# Designing a Minibinder Against a DUF6586 Family Protein

## The target and its site

Our target is a DUF6586 family protein from the bacterium Larsenimonas, and the sequence shown may be only one domain of it.

Target sequence: MSQRGETNQWLYHAGLLLAQTPQGQDDIEHRAQQVAFERAAALMLERGLVSLLRELDDTRAWDVAHWREQLAGEDIAQAELSQIKSLLTDGDSWLSRFMSCLDAIDGRPSGPVAVSSTASMIATSRRTQRDTLDEAADALKTLAGALRSTNEEW

The site is mostly helical. Greasy residues run through it: L16, L17, F37, A40, L43 and M44. W10 and Y12 add aromatic surface, and H13 sits among them. Charge comes from E6, E29, R39 and R47, while a loop offers the polar residues Q20, T21 and Q23.

The binder is a 65-residue helical minibinder.

Starting design: SDDDEEVEEIFEEAAADVPDEEVRFVVRILIKQLRKSGLSRKEIRRLAKRLARAMIEMRRRRRSS

A model of the two together, with the target as the first chain:
């Protein structure tokens, strides 16, 4: 499979996972399913991102475990790589939010967050994990489309 | 490790008959996340099997728009 095909497959699998609807009548089971689908999708999106980095710069051995350090460590001439590097350092970017989501998956045990859920109806409601993943999926599709538009223009 | 071995046992029960290598990989990832979410082994197997079948069905139907 080509590198482009690999990127498409990771993004496609992430989309399938995000499209899954929890089954059953137990609210606790529904929440656990939703979290699992979202976490799995986040991991697929990360693989899609690394695959996209390999499309943009085939002179570097991009690694799922170290791609952040790899991207942060050197000057990059390719405009889209440079843009991604800038997003990585911007605390308010979609990429920073996505990174926080990935960090939570790797380092946090699954647990209830019942403390303030009822108070979350304030007008400035925070972006959910699902919203963060939807944003990242869209951004990755946009970047992948831009790369491929060398012949098709975006 | 014991965690990886349990994941493979559940995978074999849920999706061993699935030939698609990408679906098999995604199902393993899901099993790991379901275990982290505290679901029982039986529930994990049931959900993994259902996802595998849903993914195969969607691929067969050509992502209709």
């Amino acid at each position: 499979m080509s590198q482009r095909g690999e990127t498409n497959q990771w993004l496609y699998h992430a989309g399938l996972l995000l499209a899954q609807t929890p089954q059953g009548q137990d609210d606790i089971e529904h929440r656990a399913q939703q979290v699992a689908f979202e976490r799995a999708a986040a991991l697929m999106l990360e693989r899609g991102l690394v695959s996209l980095l390999r499309e943009l710069d085939d002179t570097r051995a991009w690694d799922v475990a170290h791609w952040r350090e790899q991207l942060a460590g050197e000057d990059i001439a390719q405009a889209e790589l440079s843009q991604i590097k800038s997003l990585l350092t911007d605390g308010d970017s979609w990429l920073s939010r996505f990174m926080s989501c990935l960090d939570a998956i790797d380092g946090r045990p699954s647990g209830p967050v019942a403390v303030s859920s009822t108070a979350s109806m304030i007008a400035t409601s925070r972006r959910t994990q699902r919203d963060t993943l939807d944003e990242a999926a869209d951004a990755l599709k946009t970047l992948a489309g831009a790369l491929r538009s060398t012949n098709e223009e975006w | 490790s014991d965690d990886d071995e349990e994941v493979e046992e559940i995978f074999e029960e849920a999706a061993a008959d699935v030939p698609d290598e990408e679906v098999r990989f995604v199902v393993r990832i899901l099993i790991k996340q379901l275990r982290k979410s505290g679901l029982s082994r039986k529930e994990i197997r049931r959900l993994a099997k259902r996802l595998a079948r849903a993914m195969i069905e969607m691929r067969r139907r050509r992502r209709s728009s």

It meets the target through its helix 2, its helix 3 and the loop between them. On helix 2, F25 lies against the target's W10 and R47, V26 and I29 cover M44, and L30 meets F37. On helix 3, L47, R50 and L51 face Q33, Q23 and L17 of the target.

Every structure and every ranking here is computed, not measured. Whether any of these designs binds in reality is unknown.

At each step, substitutions are made in the best design so far, which I call the incumbent. Try to guess each result before I give it.

## Step 1: Q33L

Q33 sits on the binder's helix 2 and rests against the target's A36, R39 and A40. The substitution swaps a polar side chain for a greasy one of similar size.

The variant ranks lower than the starting design, which stays the incumbent. The new leucine cannot be placed with confidence, so its contacts can't be read. A likely reason is the loss of a polar side chain beside the charged R39.

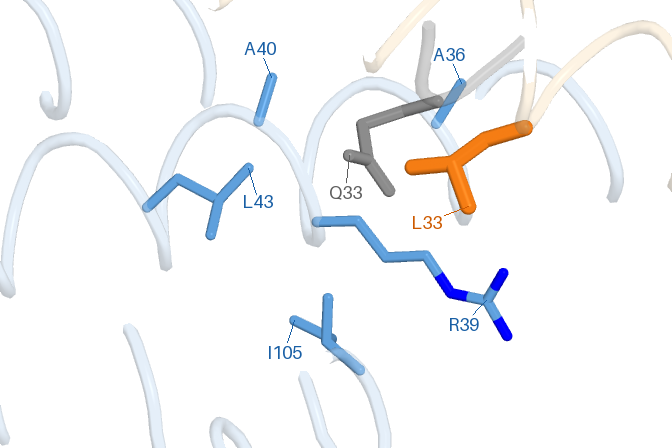
Close-up of Q33L, with the old side chain gray, the new one orange and the target's A36, R39, A40, L43 and I105 blue. Here and below, any dashes link polar atoms that lie close in one sampled model; the text goes by what most predictions agree on, which may be fewer bonds.

## Step 2: L51F

L51, on the binder's helix 3, touches the target's L17. Phenylalanine keeps the position greasy but makes it larger and aromatic.

This one scores far above the incumbent and replaces it. F51 now reaches L16 and Q20 as well as L17. Elsewhere on the binder, L47 gains contact with Q23 and R62 with Y12. The extra size probably lets the side chain cover more of this greasy patch.

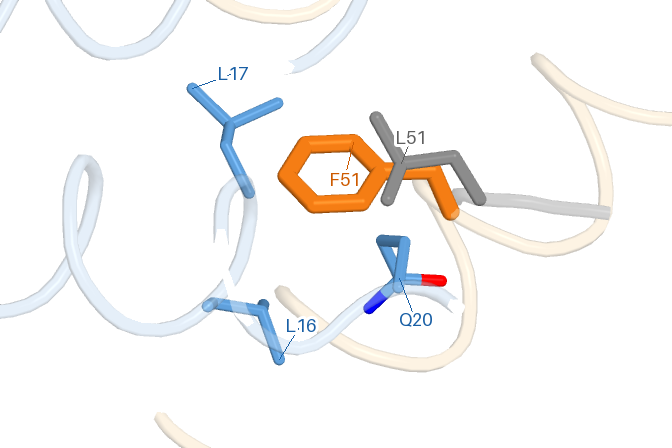
Close-up of L51F, with the target's L16, L17 and Q20.

## Step 3: D20N

D20 lies in the loop before the binder's helix 2 and has no steady contact with the target. The substitution removes a negative charge and keeps the size nearly the same.

The variant ranks higher, so the incumbent now carries D20N and L51F. N20 has no steady target contact either, and the contacts therefore don't explain the gain.

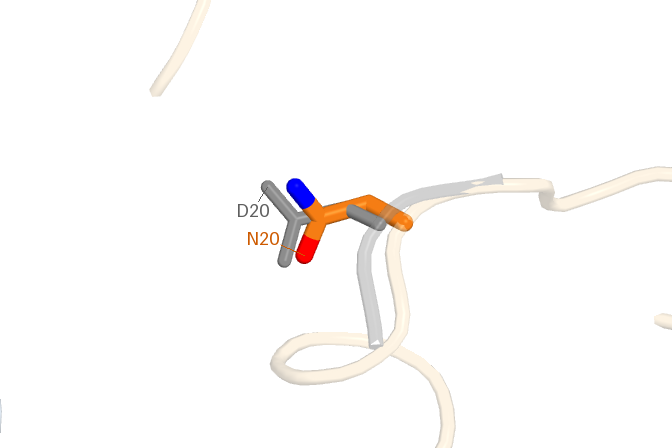
Close-up of D20N, where no target residue is close enough to be drawn.

## Step 4: E22N, S37F and M55A

Three substitutions arrive together. On helix 2, E22 hydrogen-bonds to the target's Q9 and H13, and S37 hydrogen-bonds to the backbone of A32. On helix 3, M55 rests against H13 and L16.

The trio scores far below the incumbent, which is kept. N22 holds on to Q9 but loses H13. F37 spreads over A32, V35, A36 and R39 without the old hydrogen bond, and A55 has only a marginal touch on L16. R50 gains a hydrogen bond to the backbone of T21, yet L39 lets go of A32. Lost polar contacts may matter here, but the trio can't be pulled apart.

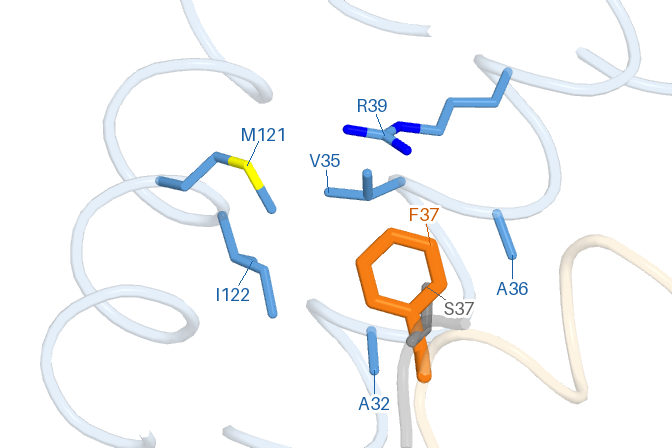
Close-up of S37F, with the target's A32, V35, A36, R39, M121 and I122.

## Step 5: E22D, E43L and R50W

E22 is back, bonded to Q9 and H13. E43, on helix 3, sits near the target's E29, an uncomfortable pairing of like charges. R50, also on helix 3, lies against Q23. The substitutions shorten the first acid, turn the second into a greasy residue and replace the arginine with a large aromatic.

Far below the incumbent is where this variant ranks, and nothing is carried forward. None of the new side chains has a trustworthy position, so the contacts can't say which one does the harm.

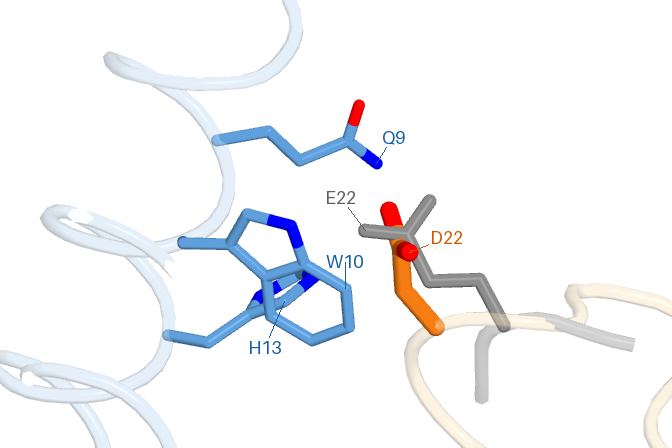
Close-up of E22D, the variant laid onto the earlier design's pose, with the target's Q9, W10 and H13.

## Step 6: K36R

K36, on helix 2, only grazes the target's I105. Arginine preserves the positive charge.

The result is level with the incumbent, which stays. The binder's backbone at R36 now hydrogen-bonds with the backbone of G111. With charge conserved at a lightly used position, a small effect is unsurprising.

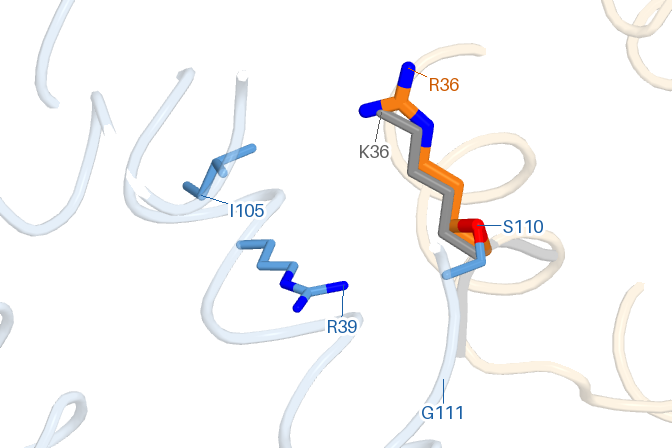
Close-up of K36R, with the target's R39, I105, S110 and G111.

## Step 7: V26S

V26, on helix 2, sits against H13 and M44. Serine is smaller and polar.

The variant ranks lower, and valine remains. S26 makes a hydrogen bond to H13 but gives up M44. Around it, E22 leaves H13 for M1, I29 and Q33 gain L43, and L47 loses Q23. The likely cost is greasy contact with M44, which the new hydrogen bond doesn't repay.

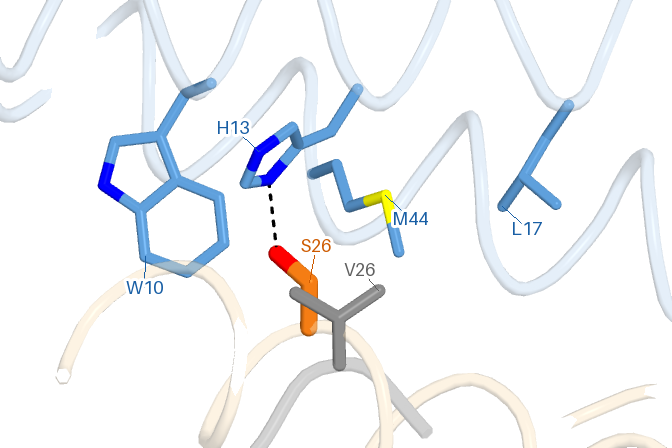
Close-up of V26S, with the target's W10, H13, L17 and M44.

## Step 8: M58N

M58, on helix 3, touches Y12 and L16. Asparagine is shorter and polar.

It scores about even with the incumbent, which is retained. N58 keeps both neighbours and adds a hydrogen bond to Y12, while I29 picks up L43. Perhaps the new polar contact offsets the lost greasy bulk.

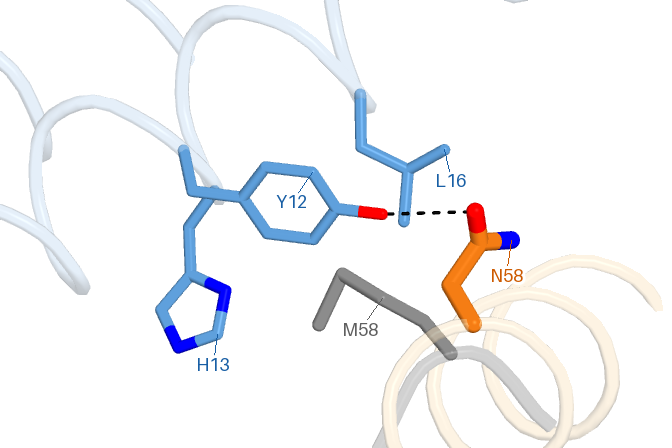
Close-up of M58N, with the target's Y12, H13 and L16.

## Step 9: F25I

F25, on helix 2, lies against W10 and R47. Isoleucine is still greasy, but smaller and not aromatic.

The variant ranks far lower, and phenylalanine stays. I25 keeps W10 and loses R47. E22 also loses H13, while R59 gains a hydrogen bond to Q9. The position seems to need the size or the aromatic ring, not just greasiness.

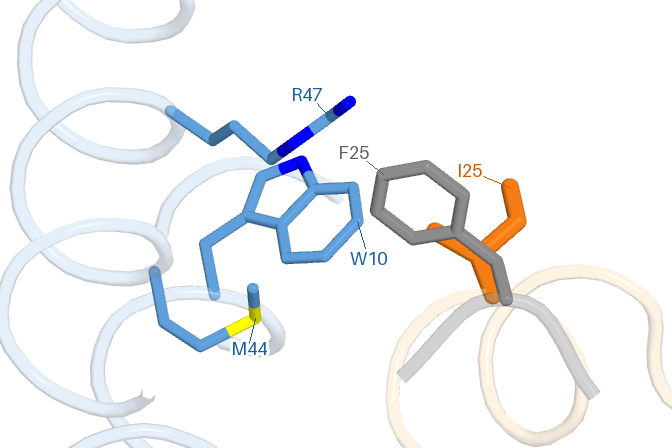
Close-up of F25I, with the target's W10, M44 and R47.

## Step 10: F51L

This step puts leucine back at position 51, now in a binder that also has D20N. F51 covers L16, L17 and Q20.

The reversal scores far below the incumbent, so F51 remains. L51 still meets L16 and L17 but no longer Q20, and L30 drops its contact with L17. R59 gains a hydrogen bond to Q9. Lost aromatic bulk is again the likely reason, in agreement with step 2.

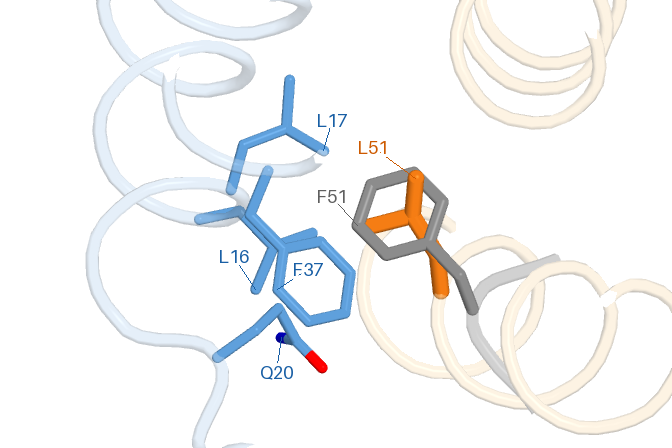
Close-up of F51L, with the target's L16, L17, Q20 and F37.

## Step 11: E43D, R46I and F51Y

All of these lie on helix 3. E43 sits near the like-charged E29, R46 just brushes Q23, and F51 covers L16, L17 and Q20.

Together they rank far below the incumbent, which holds its place. D43 is still an acid near E29, and I46 has no steady contact. Y51 keeps every neighbour of F51 and adds a hydrogen bond to H13. Elsewhere, E22 loses its hydrogen bond to H13 and L39 loses E29. These changes don't clearly account for so large a drop, and no single substitution can be blamed.

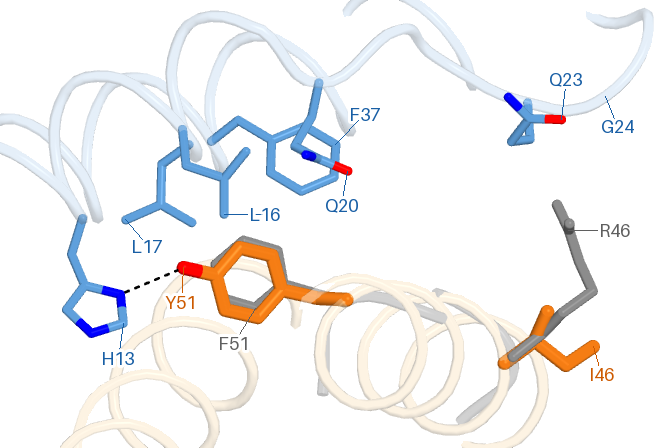
Close-up of F51Y and R46I, with the target's H13, L16, L17, Q20, Q23, G24 and F37.

## Step 12: E22Y

Here E22 changes alone. The acid hydrogen-bonds to Q9 and H13, and a large aromatic takes its place.

The variant scores far below the incumbent, and E22 stays. Y22 hydrogen-bonds to E6 and lies against E6, Q9 and W10, so it isn't short of contacts. It does lose H13 and the acid's negative charge, which may be the cost.

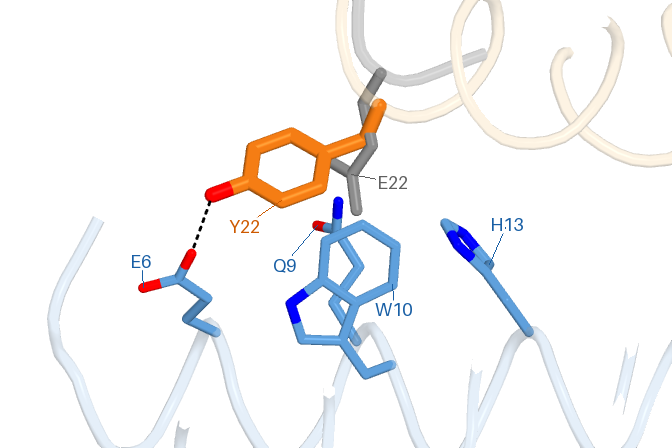
Close-up of E22Y, with the target's E6, Q9, W10 and H13.

## Step 13: I29R, K36Q and R62T

I29, on helix 2, sits against A40 and M44. K36 grazes I105, and R62, on helix 3, touches Y12.

The set ranks far lower, leaving the incumbent unchanged. No new side chain is placed reliably. Putting a charge where I29 meets greasy residues is a plausible culprit, but it isn't isolated.

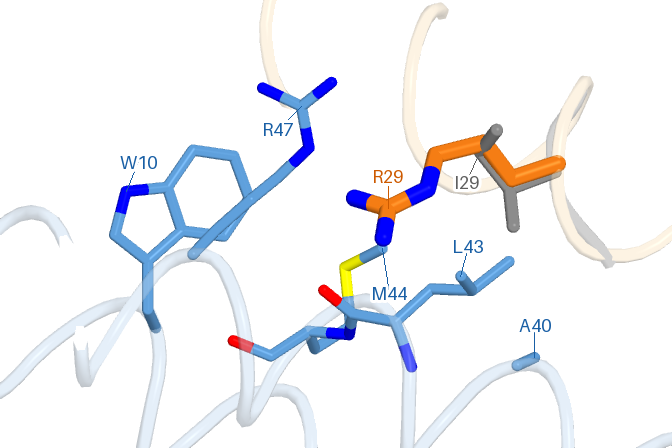
Close-up of I29R, the variant laid onto the earlier design's pose, with the target's W10, A40, L43, M44 and R47.

## Step 14: K36R, E43T and M55A

K36 grazes I105, E43 sits near E29, and M55 rests against H13 and L16. K36R and M55A have both appeared before, in other company or alone.

This combination ranks higher and becomes the incumbent, adding its substitutions to D20N and L51F. R36 hydrogen-bonds to the backbone of I105, despite lying near the like-charged R39. T43 and A55 make only marginal contacts. R50 gains hydrogen bonds to Q20 and the backbone of T21, L47 gains F37, and E22 lets go of H13. Relief of the E43–E29 repulsion may help, though the credit can't be divided.

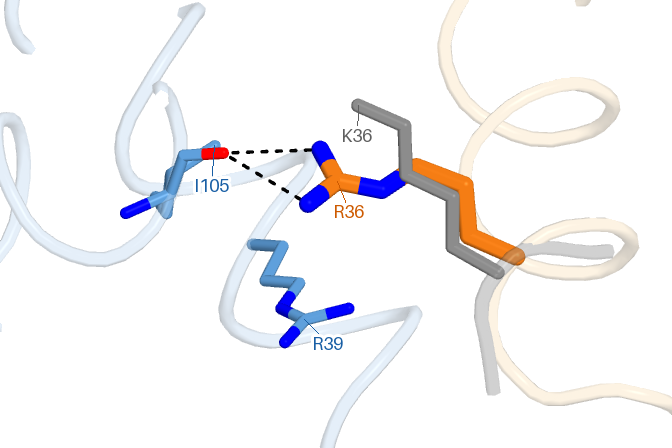
Close-up of K36R, with the target's R39 and I105.

## Step 15: S37M, R50N and R62I

S37 hydrogen-bonds to the backbone of A32. R50 hydrogen-bonds to Q20 and the backbone of T21 and lies against Q23. R62 touches Y12.

The variant scores far below the incumbent, which survives. The binder shifts on the target, and none of the new residues keeps a steady contact. Losing polar anchors at 37 and 50 could contribute, but the substitutions are not separated.

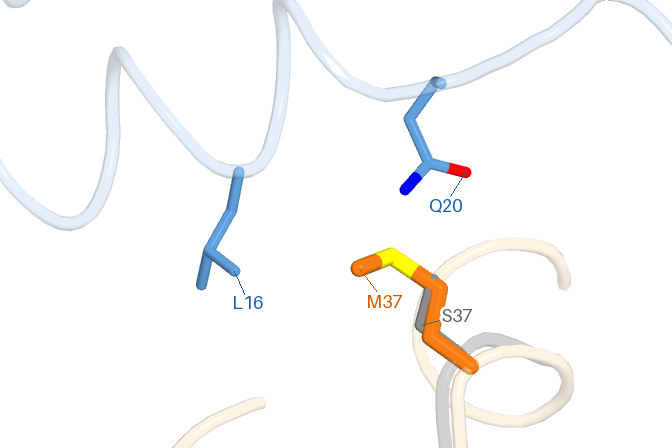
Close-up of S37M, the old binder laid onto the new pose, with the target's L16 and Q20.

## Step 16: R46K

R46, on helix 3, barely reaches Q23. Lysine keeps the positive charge.

The two designs rank about equal, and the incumbent keeps R46. K46 brushes Q23 just as lightly, while R36 gains contact with R39. Conserved charge at the margin of the interface fits the small effect.

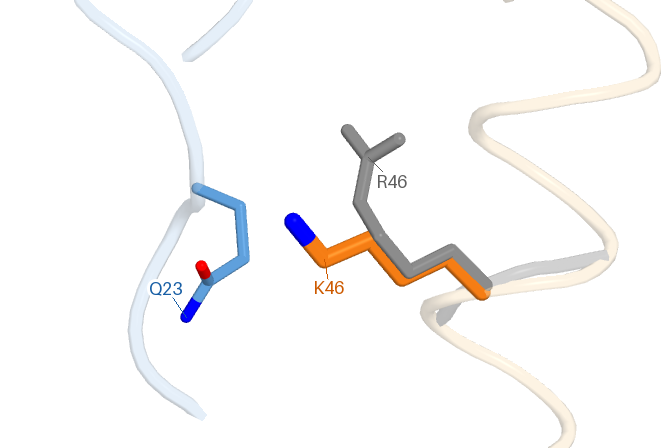
Close-up of R46K, with the target's Q23.

## The best design

The overall best is the incumbent from step 14, carrying D20N, K36R, E43T, L51F and M55A. It ranks far above the starting design, and its interface is predicted with confidence.

Final design: SDDDEEVEEIFEEAAADVPNEEVRFVVRILIKQLRRSGLSRKTIRRLAKRFARAAIEMRRRRRSS

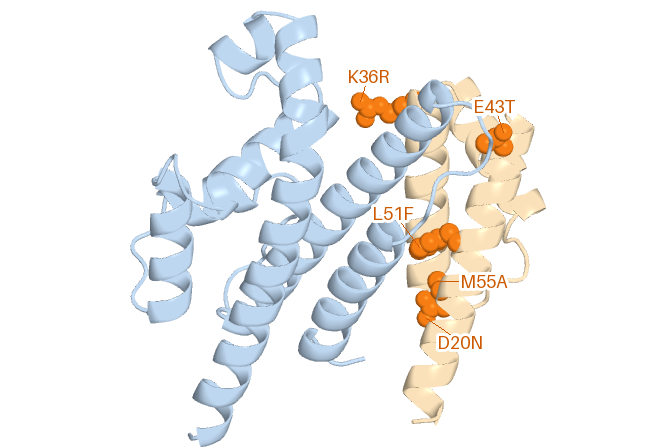
The whole final complex, with the target pale blue, the binder pale orange and the side chains that differ from the start as orange spheres.

## What this target wants from a binder

The predictions favor a greasy core with bulky aromatics at set places. Position 25 wants phenylalanine against W10, M44 and R47, since isoleucine falls far behind. Position 51 wants it against L16, L17 and Q20, and leucine loses both times the two are compared. Tyrosine there fails only in company, so it remains an open question. Position 26 should stay greasy beside M44, and probably position 29 too, though its arginine was tested only within a group.

Polar side chains matter around that core. Glutamine suits position 33, near R39, better than leucine. Glutamate is favored at 22: tyrosine alone ranks far lower, and asparagine and aspartate appear only in failing groups. Its contact with H13 isn't essential, because the best design lacks it. Serine at 37 and arginine at 50 bond to the target's backbone, and every group that replaces either one falls far behind. That is suggestive, not proof.

Some positions are forgiving. K36R, R46K and M58N change little on their own. M55A sits in both a failing and a winning group, so its own effect is unknown. D20N helps for reasons the contacts don't show.

What to avoid, then, is shrinking the aromatics at 25 and 51, placing polar groups against M44, and giving up the glutamate at 22. An acid facing E29 is also worth questioning, although the relief from E43T was never tested alone.